Target, a phosphotransferase family protein from Glaesserella (possibly a single domain of it): MVSKVIYANKTSALLAWLDGQTPSHFSQPLLEKLADQLACLHRFDWQAVRSTTKLTTLNLAERCQFLWQNLPLETQNSLNFTPPFQQISPYQQAICHHDIHLANLVEQDEKLFLIDWEYAAISDPALELALLFHNNPLSAEQKAFFLARYFAKSGFDPTACVAKMVEYQPEIEKLNRLWFRLSHFFDTIFQT

Starting minibinder, 63 residues: MRKRVFELPKGYRAVVYSDDDDDDDDFFDDDDGSVYYVELYLPDGDSISLVLSYAFLDLFGFR

Predicted starting complex, target first:
């Protein structure tokens, strides 16, 4: 919490320094820039460049298990799912941001900056794309446009990646419900 | 704006910018709200624009 608050304050100062703007909606030019940036990020060969990077590998099933076991028993019993969570083998590994939404984007001079990397980890680009589409109000047309651009720039196999995105979707829904219940539980315990 | 260039294997490069025109010898400062603009270059010239706090700059290994 403290580092998150401090980072947000630094982000506001950086916005002023860059003379940049947080976008208000997902326009087509924004989707083009974002697709290009993510394609570039996911092509970055993290293994060949830095064997000693401190970024950890994200395993979605293990993350879900961790969140689930930190819930009170009554809350666990109220969920319509239980462990084990489905292990999904990544089709690819890359540095992924995992928290892309309008508030974490800054535009300045036709550049797009990705900010607030607190959830970054080594994981599957397919998981990142599935999270992007789950957490943002994109139409089917916008999603199709985004993916076409992303695959053209990244060179990743569209069929393999999209199939993997479909595998992640039910586990992402569990992840988001676990986060919601855990956040509510902590709010109840620490309310003053 | 000051910068540091980190030459990486296989033609990758990271360029870290600071909003500090101070002649201080310490490029990295982990107090007082410092953040860094990072341009991460691939060998083909494409790049990613990142904004990182010092803690995350260290986490990425760009210091």
């Amino acid at each position: 919490m403290v580092s998150k608050v401090i980072y947000a304050n630094k982000t506001s100062a950086l916005l002023a320094w860059l003379d940049g703007q947080t976008p208000s909606h997902f326009s087509q030019p924004l989707l083009e820039k974002l697709a290009d940036q993510l394609a570039c990020l996911h092509r970055f060969d993290w293994q060949a460049v830095r064997s000693t990077t401190k970024l950890t590998t994200l395993n979605l099933a293990e993350r879900c298990q961790f969140l689930w076991q930190n819930l009170p028993l009554e809350t666990q019993n109220s969920l319509n799912f239980t462990p084990p969570f489905q292990q999904i083998s990544p089709y690819q590994q890359a540095i992924c941001h995992h928290d892309i939404h309008l508030a974490n984007l800054v535009e300045q001079d036709e550049k797009l900056f990705l900010i607030d990397w607190e959830y970054a980890a080594i994981s599957d680009p397919a998981l990142e794309l599935a999270l992007l589409f789950h957490n943002n109000p994109l139409s089917a047309e916008q999603k199709a446009f985004f993916l076409a651009r992303y695959f053209a720039k990244s060179g990743f196999d569209p069929t393999a990646c999209v199939a993997k995105m479909v595998e992640y979707q039910p586990e992402i829904e569990k992840l988001n419900r676990l986060w919601f219940r855990l956040s509510h539980f902590f709010d109840t315990i620490f309310q003053t | 704006m000051r910068k540091r260039v980190f030459e990486l294997p296989k033609g990758y490069r990271a360029v870290v910018y600071s909003d500090d025109d101070d002649d201080d010898d310490d490029f990295f400062d982990d107090d007082d709200g410092s953040v860094y603009y990072v341009e991460l270059y691939l060998p083909d010239g494409d790049s990613i624009s990142l904004v990182l706090s010092y803690a995350f700059l260290d986490l990425f290994g760009f210091r």

The binder's fourth strand pairs with the target strand at Leu114, between helices carrying the target's Leu14 and Trp17 on one side and Gln37 to Arg43 on the other. The binder's helix lies against target loops at Thr53 to Leu55 and Trp117.

All structures and binding outcomes here are a model's predictions, not measurements. Each round makes one replacement in the parent, the best design so far.

## Round 1: S49P

After S49P, the binder is predicted to bind more loosely. Ser49, on the fourth strand, uses its backbone to hydrogen bond with the target's Gln37 and Leu114. Proline rests against Gln37 and Phe113 but makes neither bond, and neighbouring Ser47 loses its own bond to Gln37. Proline lacks a backbone NH and probably disrupts the strand pairing, which new contacts elsewhere do not offset.

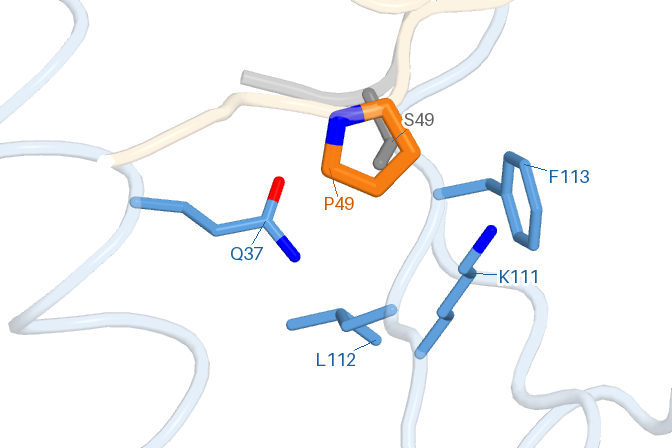
S49P with the old side chain in gray, the new one in orange, and target residues Gln37, Lys111, Leu112 and Phe113 in blue. These views use one predicted model apiece and draw its polar contacts as dashes; the discussion ignores those that don't recur across predictions.

## Round 2: V51Y

Checked in silico, V51Y looks like a downgrade. Val51, on the same strand, sits against the target's Leu14, Phe113 and Ile115 and pairs its backbone with Leu114. Tyrosine also reaches the target's Leu18 and hydrogen bonds to Gln108, but the Leu114 pairing disappears. The larger ring may push the strands apart.

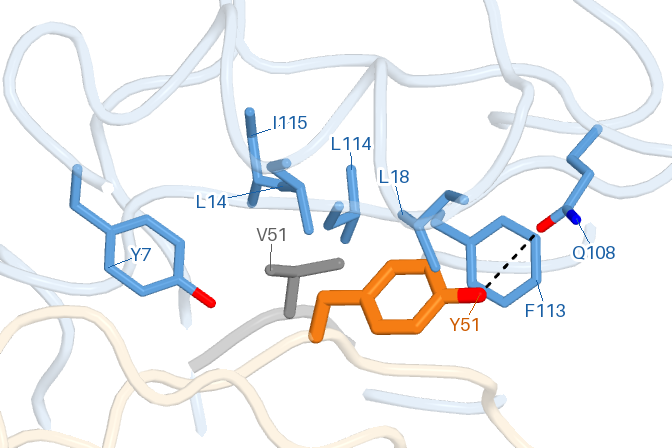
V51Y among the target's Leu14, Leu18, Gln108, Phe113, Leu114 and Ile115.

## Round 3: L59K

Per the model, L59K moves binding sharply upward from the parent. Leu59, in the binder's helix, makes backbone hydrogen bonds to the target's Thr53 and Lys54 and leans on Lys54 and Leu55. Lysine keeps those bonds and trades the Leu55 packing for a backbone bond to that residue. Elsewhere, binder Leu42 meets target Phe44, and binder Phe62 meets target Val49.

No salt bridge appears, so the gain may come from the helix seating better against the loop. L59K is carried forward.

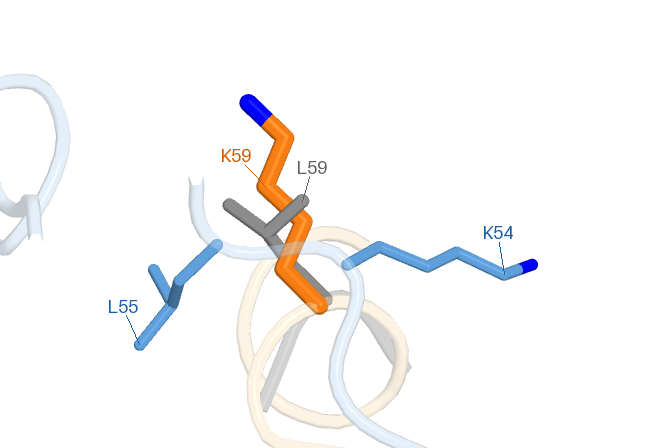
L59K beside the target's Lys54 and Leu55.

## Round 4: S49L

With S49L, predicted binding weakens. Leucine preserves the serine's backbone bonds and spreads from the target's Phe113 onto Lys111 and Leu112. However, Lys111 loses its hydrogen bond with binder Tyr37 and its salt bridge with binder Glu39. The added bulk seems to displace these polar contacts.

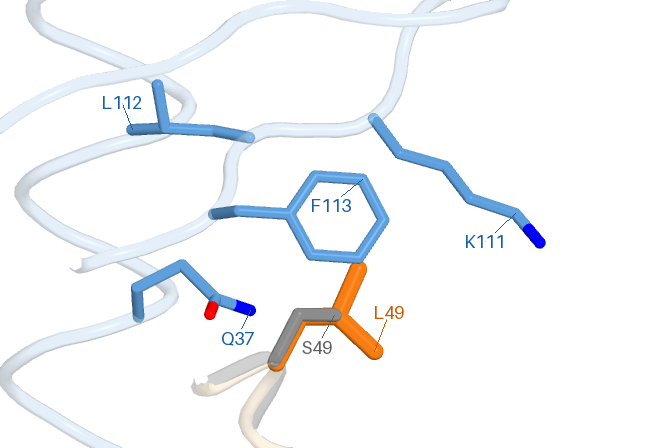
S49L near the target's Gln37, Lys111, Leu112 and Phe113.

## Round 5: S49A

S49A looks like a downgrade in silico. Alanine keeps the serine's backbone bonds and its contact with the target's Phe113, yet binder Ser47 loses its bond to target Gln37, and binder Tyr12 leaves target Ala48. Small size alone is evidently insufficient. Serine may help hold the surrounding polar contacts in place, though its hydroxyl shows no direct bond to the target.

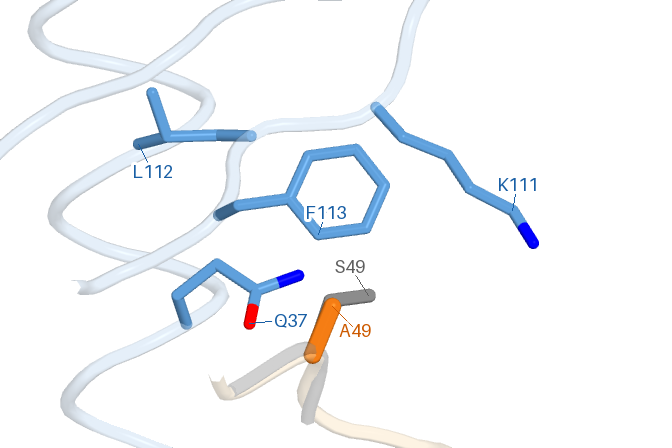
S49A near the target's Gln37, Lys111, Leu112 and Phe113.

## Round 6: V35F

The model moves binding neither up nor down for V35F. Val35, on the third strand, only grazes the target's Trp17, whereas phenylalanine lies against the target's Lys10, Leu14 and Trp17. Binder Leu42 meanwhile loses target Phe44, so the changes may cancel. The parent stays.

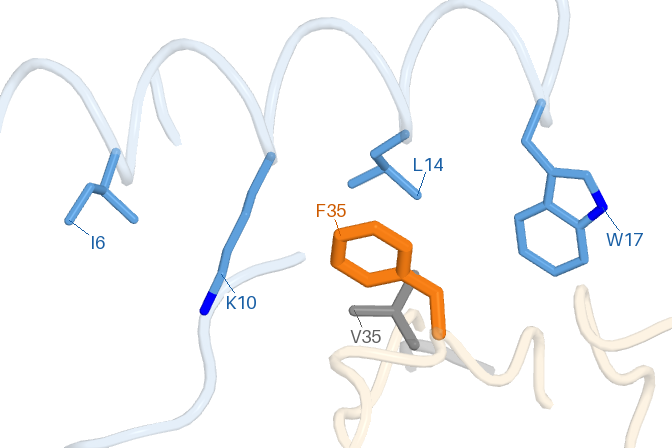
V35F facing the target's Ile6, Lys10, Leu14 and Trp17.

## Round 7: I48V

After I48V, the binder is predicted to bind tighter. Ile48, on the fourth strand, fits against the target's Cys40 and Leu41. Valine keeps both and adds Gln37 from the same helix. It is still β-branched, which suits a strand, and being one carbon smaller may let it settle closer. I48V joins L59K in the parent.

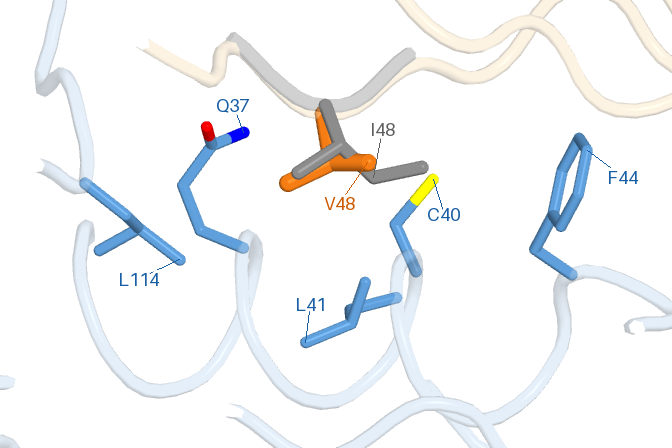
I48V among the target's Gln37, Cys40, Leu41, Phe44 and Leu114.

## Round 8: K10N

Computationally, K10N looks like a wash. The binder's Lys10, in a loop, brushes the target's Asp45, and asparagine makes no lasting contact. So faint an interaction probably contributes little. The parent is unchanged.

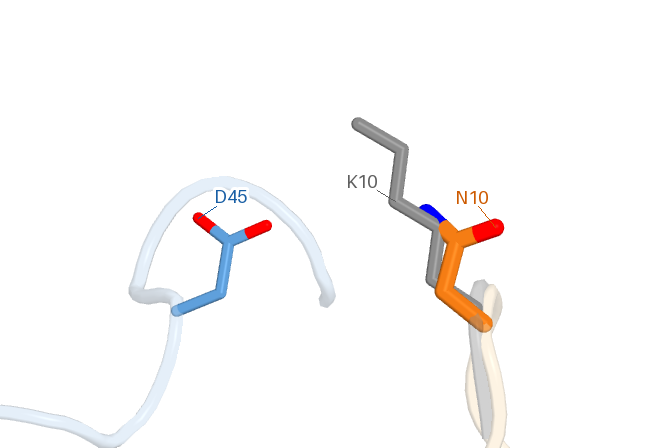
K10N near the target's Asp45.

## Round 9: D20M

Modelled binding holds level after D20M. Neither aspartate nor methionine at this binder loop position stays in touch with the target, leaving the new hydrophobic side chain no partner. It is not kept.

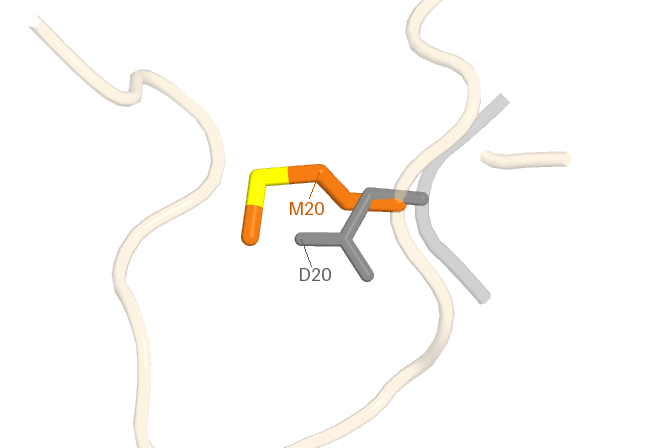
D20M, with no target residue close enough to draw.

## Round 10: D19L

After D19L, the binder is expected to bind as before. Asp19, in the same loop, rests on the target's Trp17, and so does leucine. A nonpolar side chain might seem the better match for an indole ring, but it finds no additional partner. Asp19 stays.

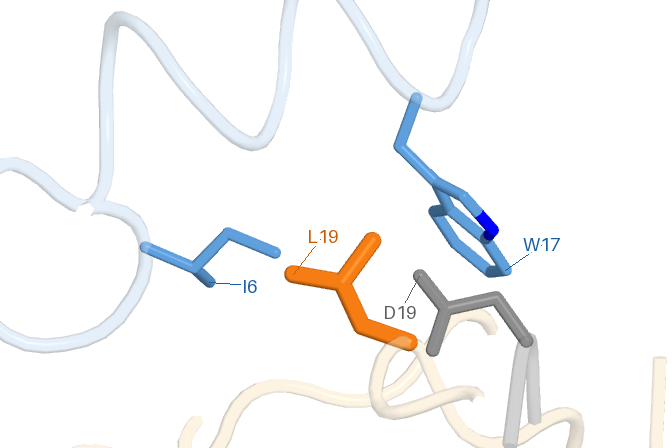
D19L beside the target's Ile6 and Trp17.

## Round 11: S34Q

Checked in silico, S34Q makes little difference. Both serine and glutamine at this binder loop position lack a steady target contact. Binder Val51 loses touch with target Leu14 at no evident cost, and the parent stands.

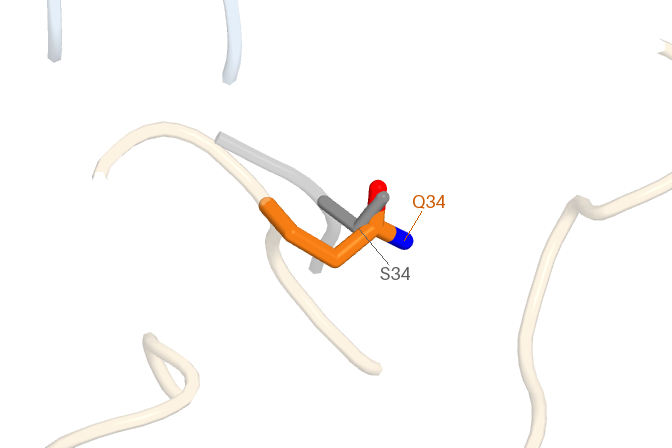
S34Q, with no target residue within drawing range.

## Round 12: L40Q

Per the model, L40Q moves binding downward. Leu40, on the third strand, lies against the target's Phe44. Glutamine keeps that contact, and binder Asp32 gains a backbone bond to the target's Lys10, so the contacts alone do not explain the drop. A polar amide is plausibly a poor fit for this hydrophobic patch.

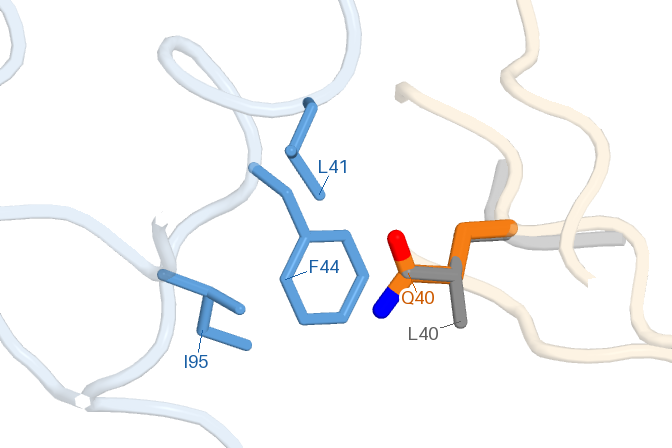
L40Q near the target's Leu41, Phe44 and Ile95.

## Round 13: S49P

After S49P, now in the parent carrying L59K and I48V, the binder is again predicted to bind more loosely. The backbone bonds to the target's Gln37 and Leu114 vanish, as does binder Ser47's bond to Gln37. This time binder Tyr37 and Glu39 also lose their polar links to target Lys111. Proline appears to unsettle this strand in either background.

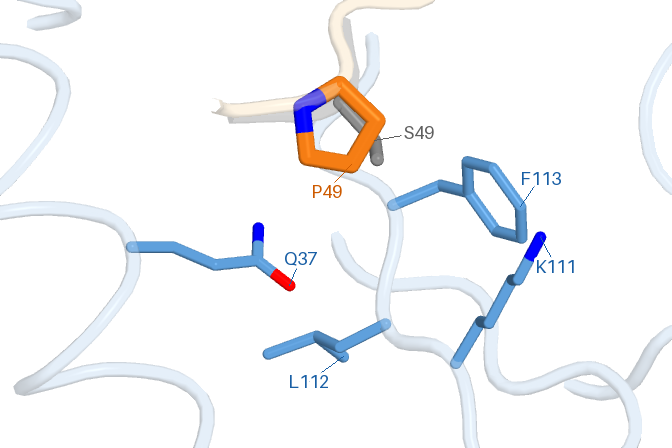
S49P in the updated parent, near the target's Gln37, Lys111, Leu112 and Phe113.

## Round 14: P9A

In silico, P9A looks neutral. Pro9, on the first strand, sits against the target's Ala48, which the smaller alanine only skims. This contact seems to carry little weight, and the parent keeps proline.

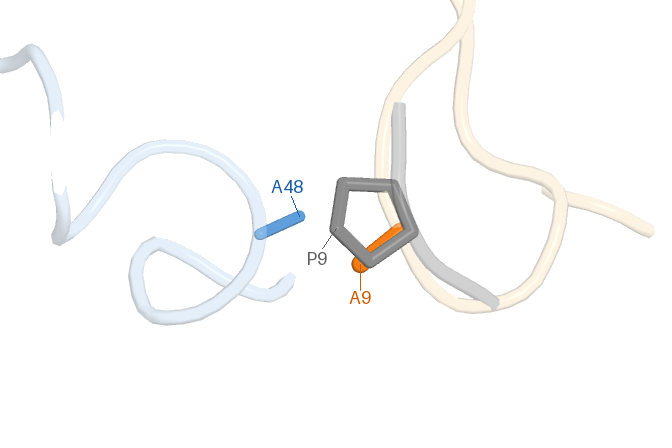
P9A beside the target's Ala48.

## Round 15: D31K

Predicted binding neither rises nor falls with D31K. The charge at this binder loop position reverses, but neither side chain engages the target consistently. Binder Phe60 picks up target Ala120 without apparent benefit. The replacement is dropped.

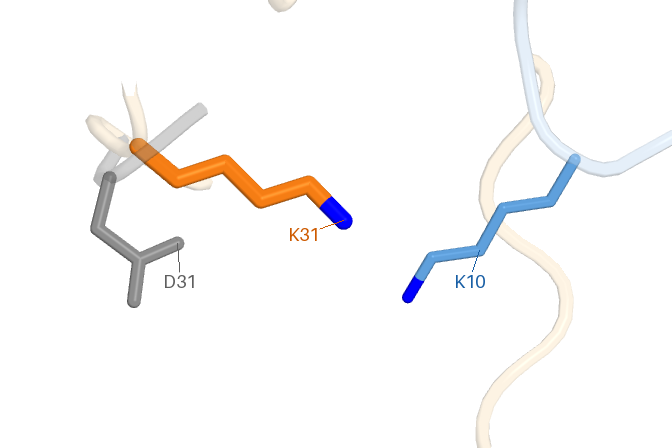
D31K near the target's Lys10.

## Round 16: Y12H

With Y12H, the binder is expected to bind much as the parent does. Tyr12, on the second strand, covers the target's Phe44, Asp45 and Ala48. Histidine does the same and hydrogen bonds to the Asp45 backbone, while binder Met1 leaves target Trp17. Either ring seems adequate, and tyrosine remains.

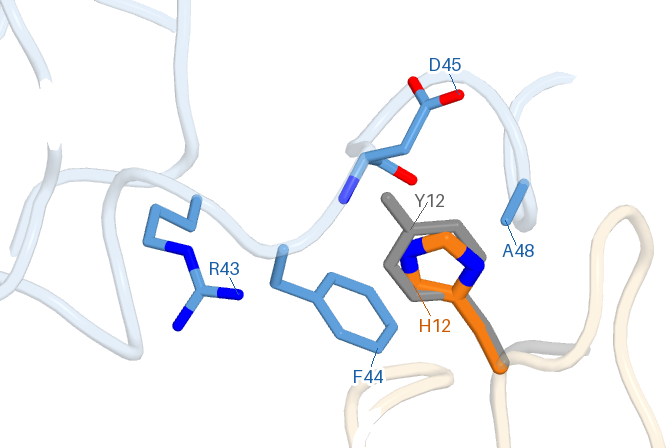
Y12H against the target's Arg43, Phe44, Asp45 and Ala48.

## Round 17: L8Y

L8Y looks like a wash in the model. Leu8, on the first strand, contacts the target's Phe44 and Val49. Tyrosine extends to Ala48, but binder Pro9 and Tyr12 both lose that residue, suggesting that packing is merely redistributed. Leu8 is retained.

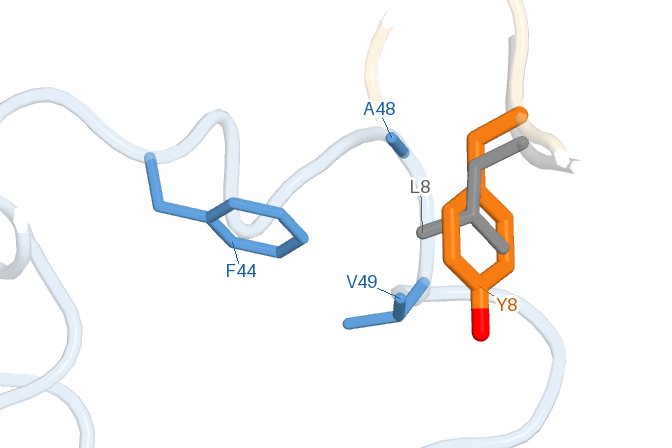
L8Y against the target's Phe44, Ala48 and Val49.

## Round 18: D58Y

Per the model, D58Y leaves binding about where it was. Asp58, in the binder's helix, forms a salt bridge with the target's Lys54, and tyrosine lies against that lysine instead. The packing may compensate for the lost charge pair. The parent stays.

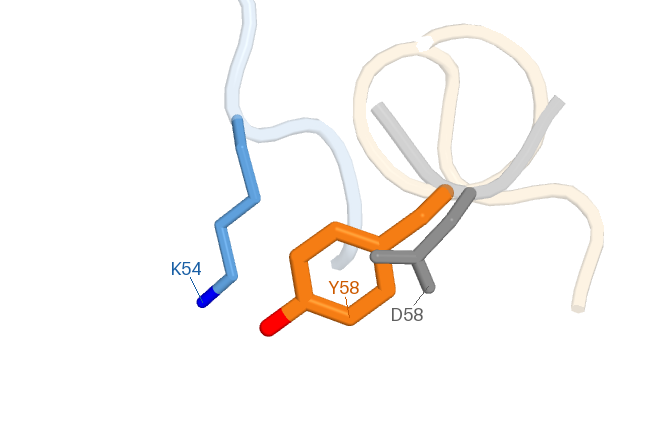
D58Y beside the target's Lys54.

## The final design

The best design carries L59K and I48V. It is predicted to bind far better than the start, with a confidently modelled interface.

Final sequence: MRKRVFELPKGYRAVVYSDDDDDDDDFFDDDDGSVYYVELYLPDGDSVSLVLSYAFLDKFGFR

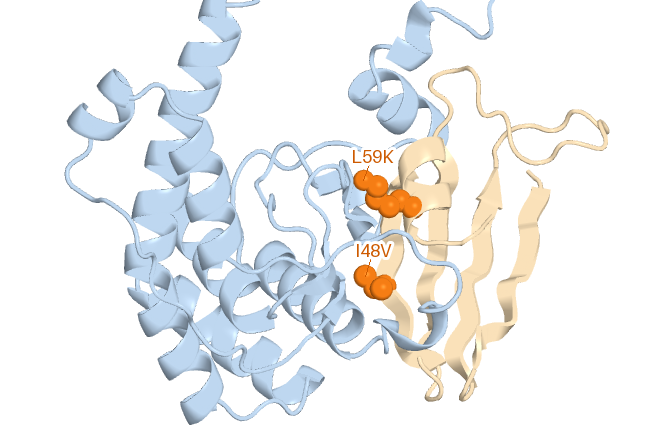
The final complex, with the target in pale blue, the binder in pale orange, and the side chains that differ from the start as orange spheres.

## What this target wants

The predictions favor an undisturbed fourth strand, with binder positions 49 and 51 paired to the target's Leu114. Serine does best at 49, ahead of proline, leucine and alanine, apparently because it preserves the nearby polar contacts with the target's Gln37 and Lys111. Compact β-branched side chains suit the positions around it: valine is preferred to isoleucine at 48, against the target's Cys40 and Leu41, and to tyrosine at 51, against Phe113 and Ile115.

In the binder's helix, lysine at 59 gives the largest predicted gain, with its backbone bonded to the target's Thr53 to Leu55 loop. At binder position 40, the model favors hydrophobic leucine facing the target's Phe44. Binder Leu50, Leu52, Phe56 and Phe60 cover the target's Trp117, and binder Asp44 and Asp46 pair with its Arg43, though none of these was varied.

The replacements tried at binder positions 8, 9, 10, 12, 19, 20, 31, 34, 35 and 58 barely shift predicted binding. The changes to avoid are proline in the paired strand, a polar residue at 40, and bulk that gains packing at the expense of existing hydrogen bonds.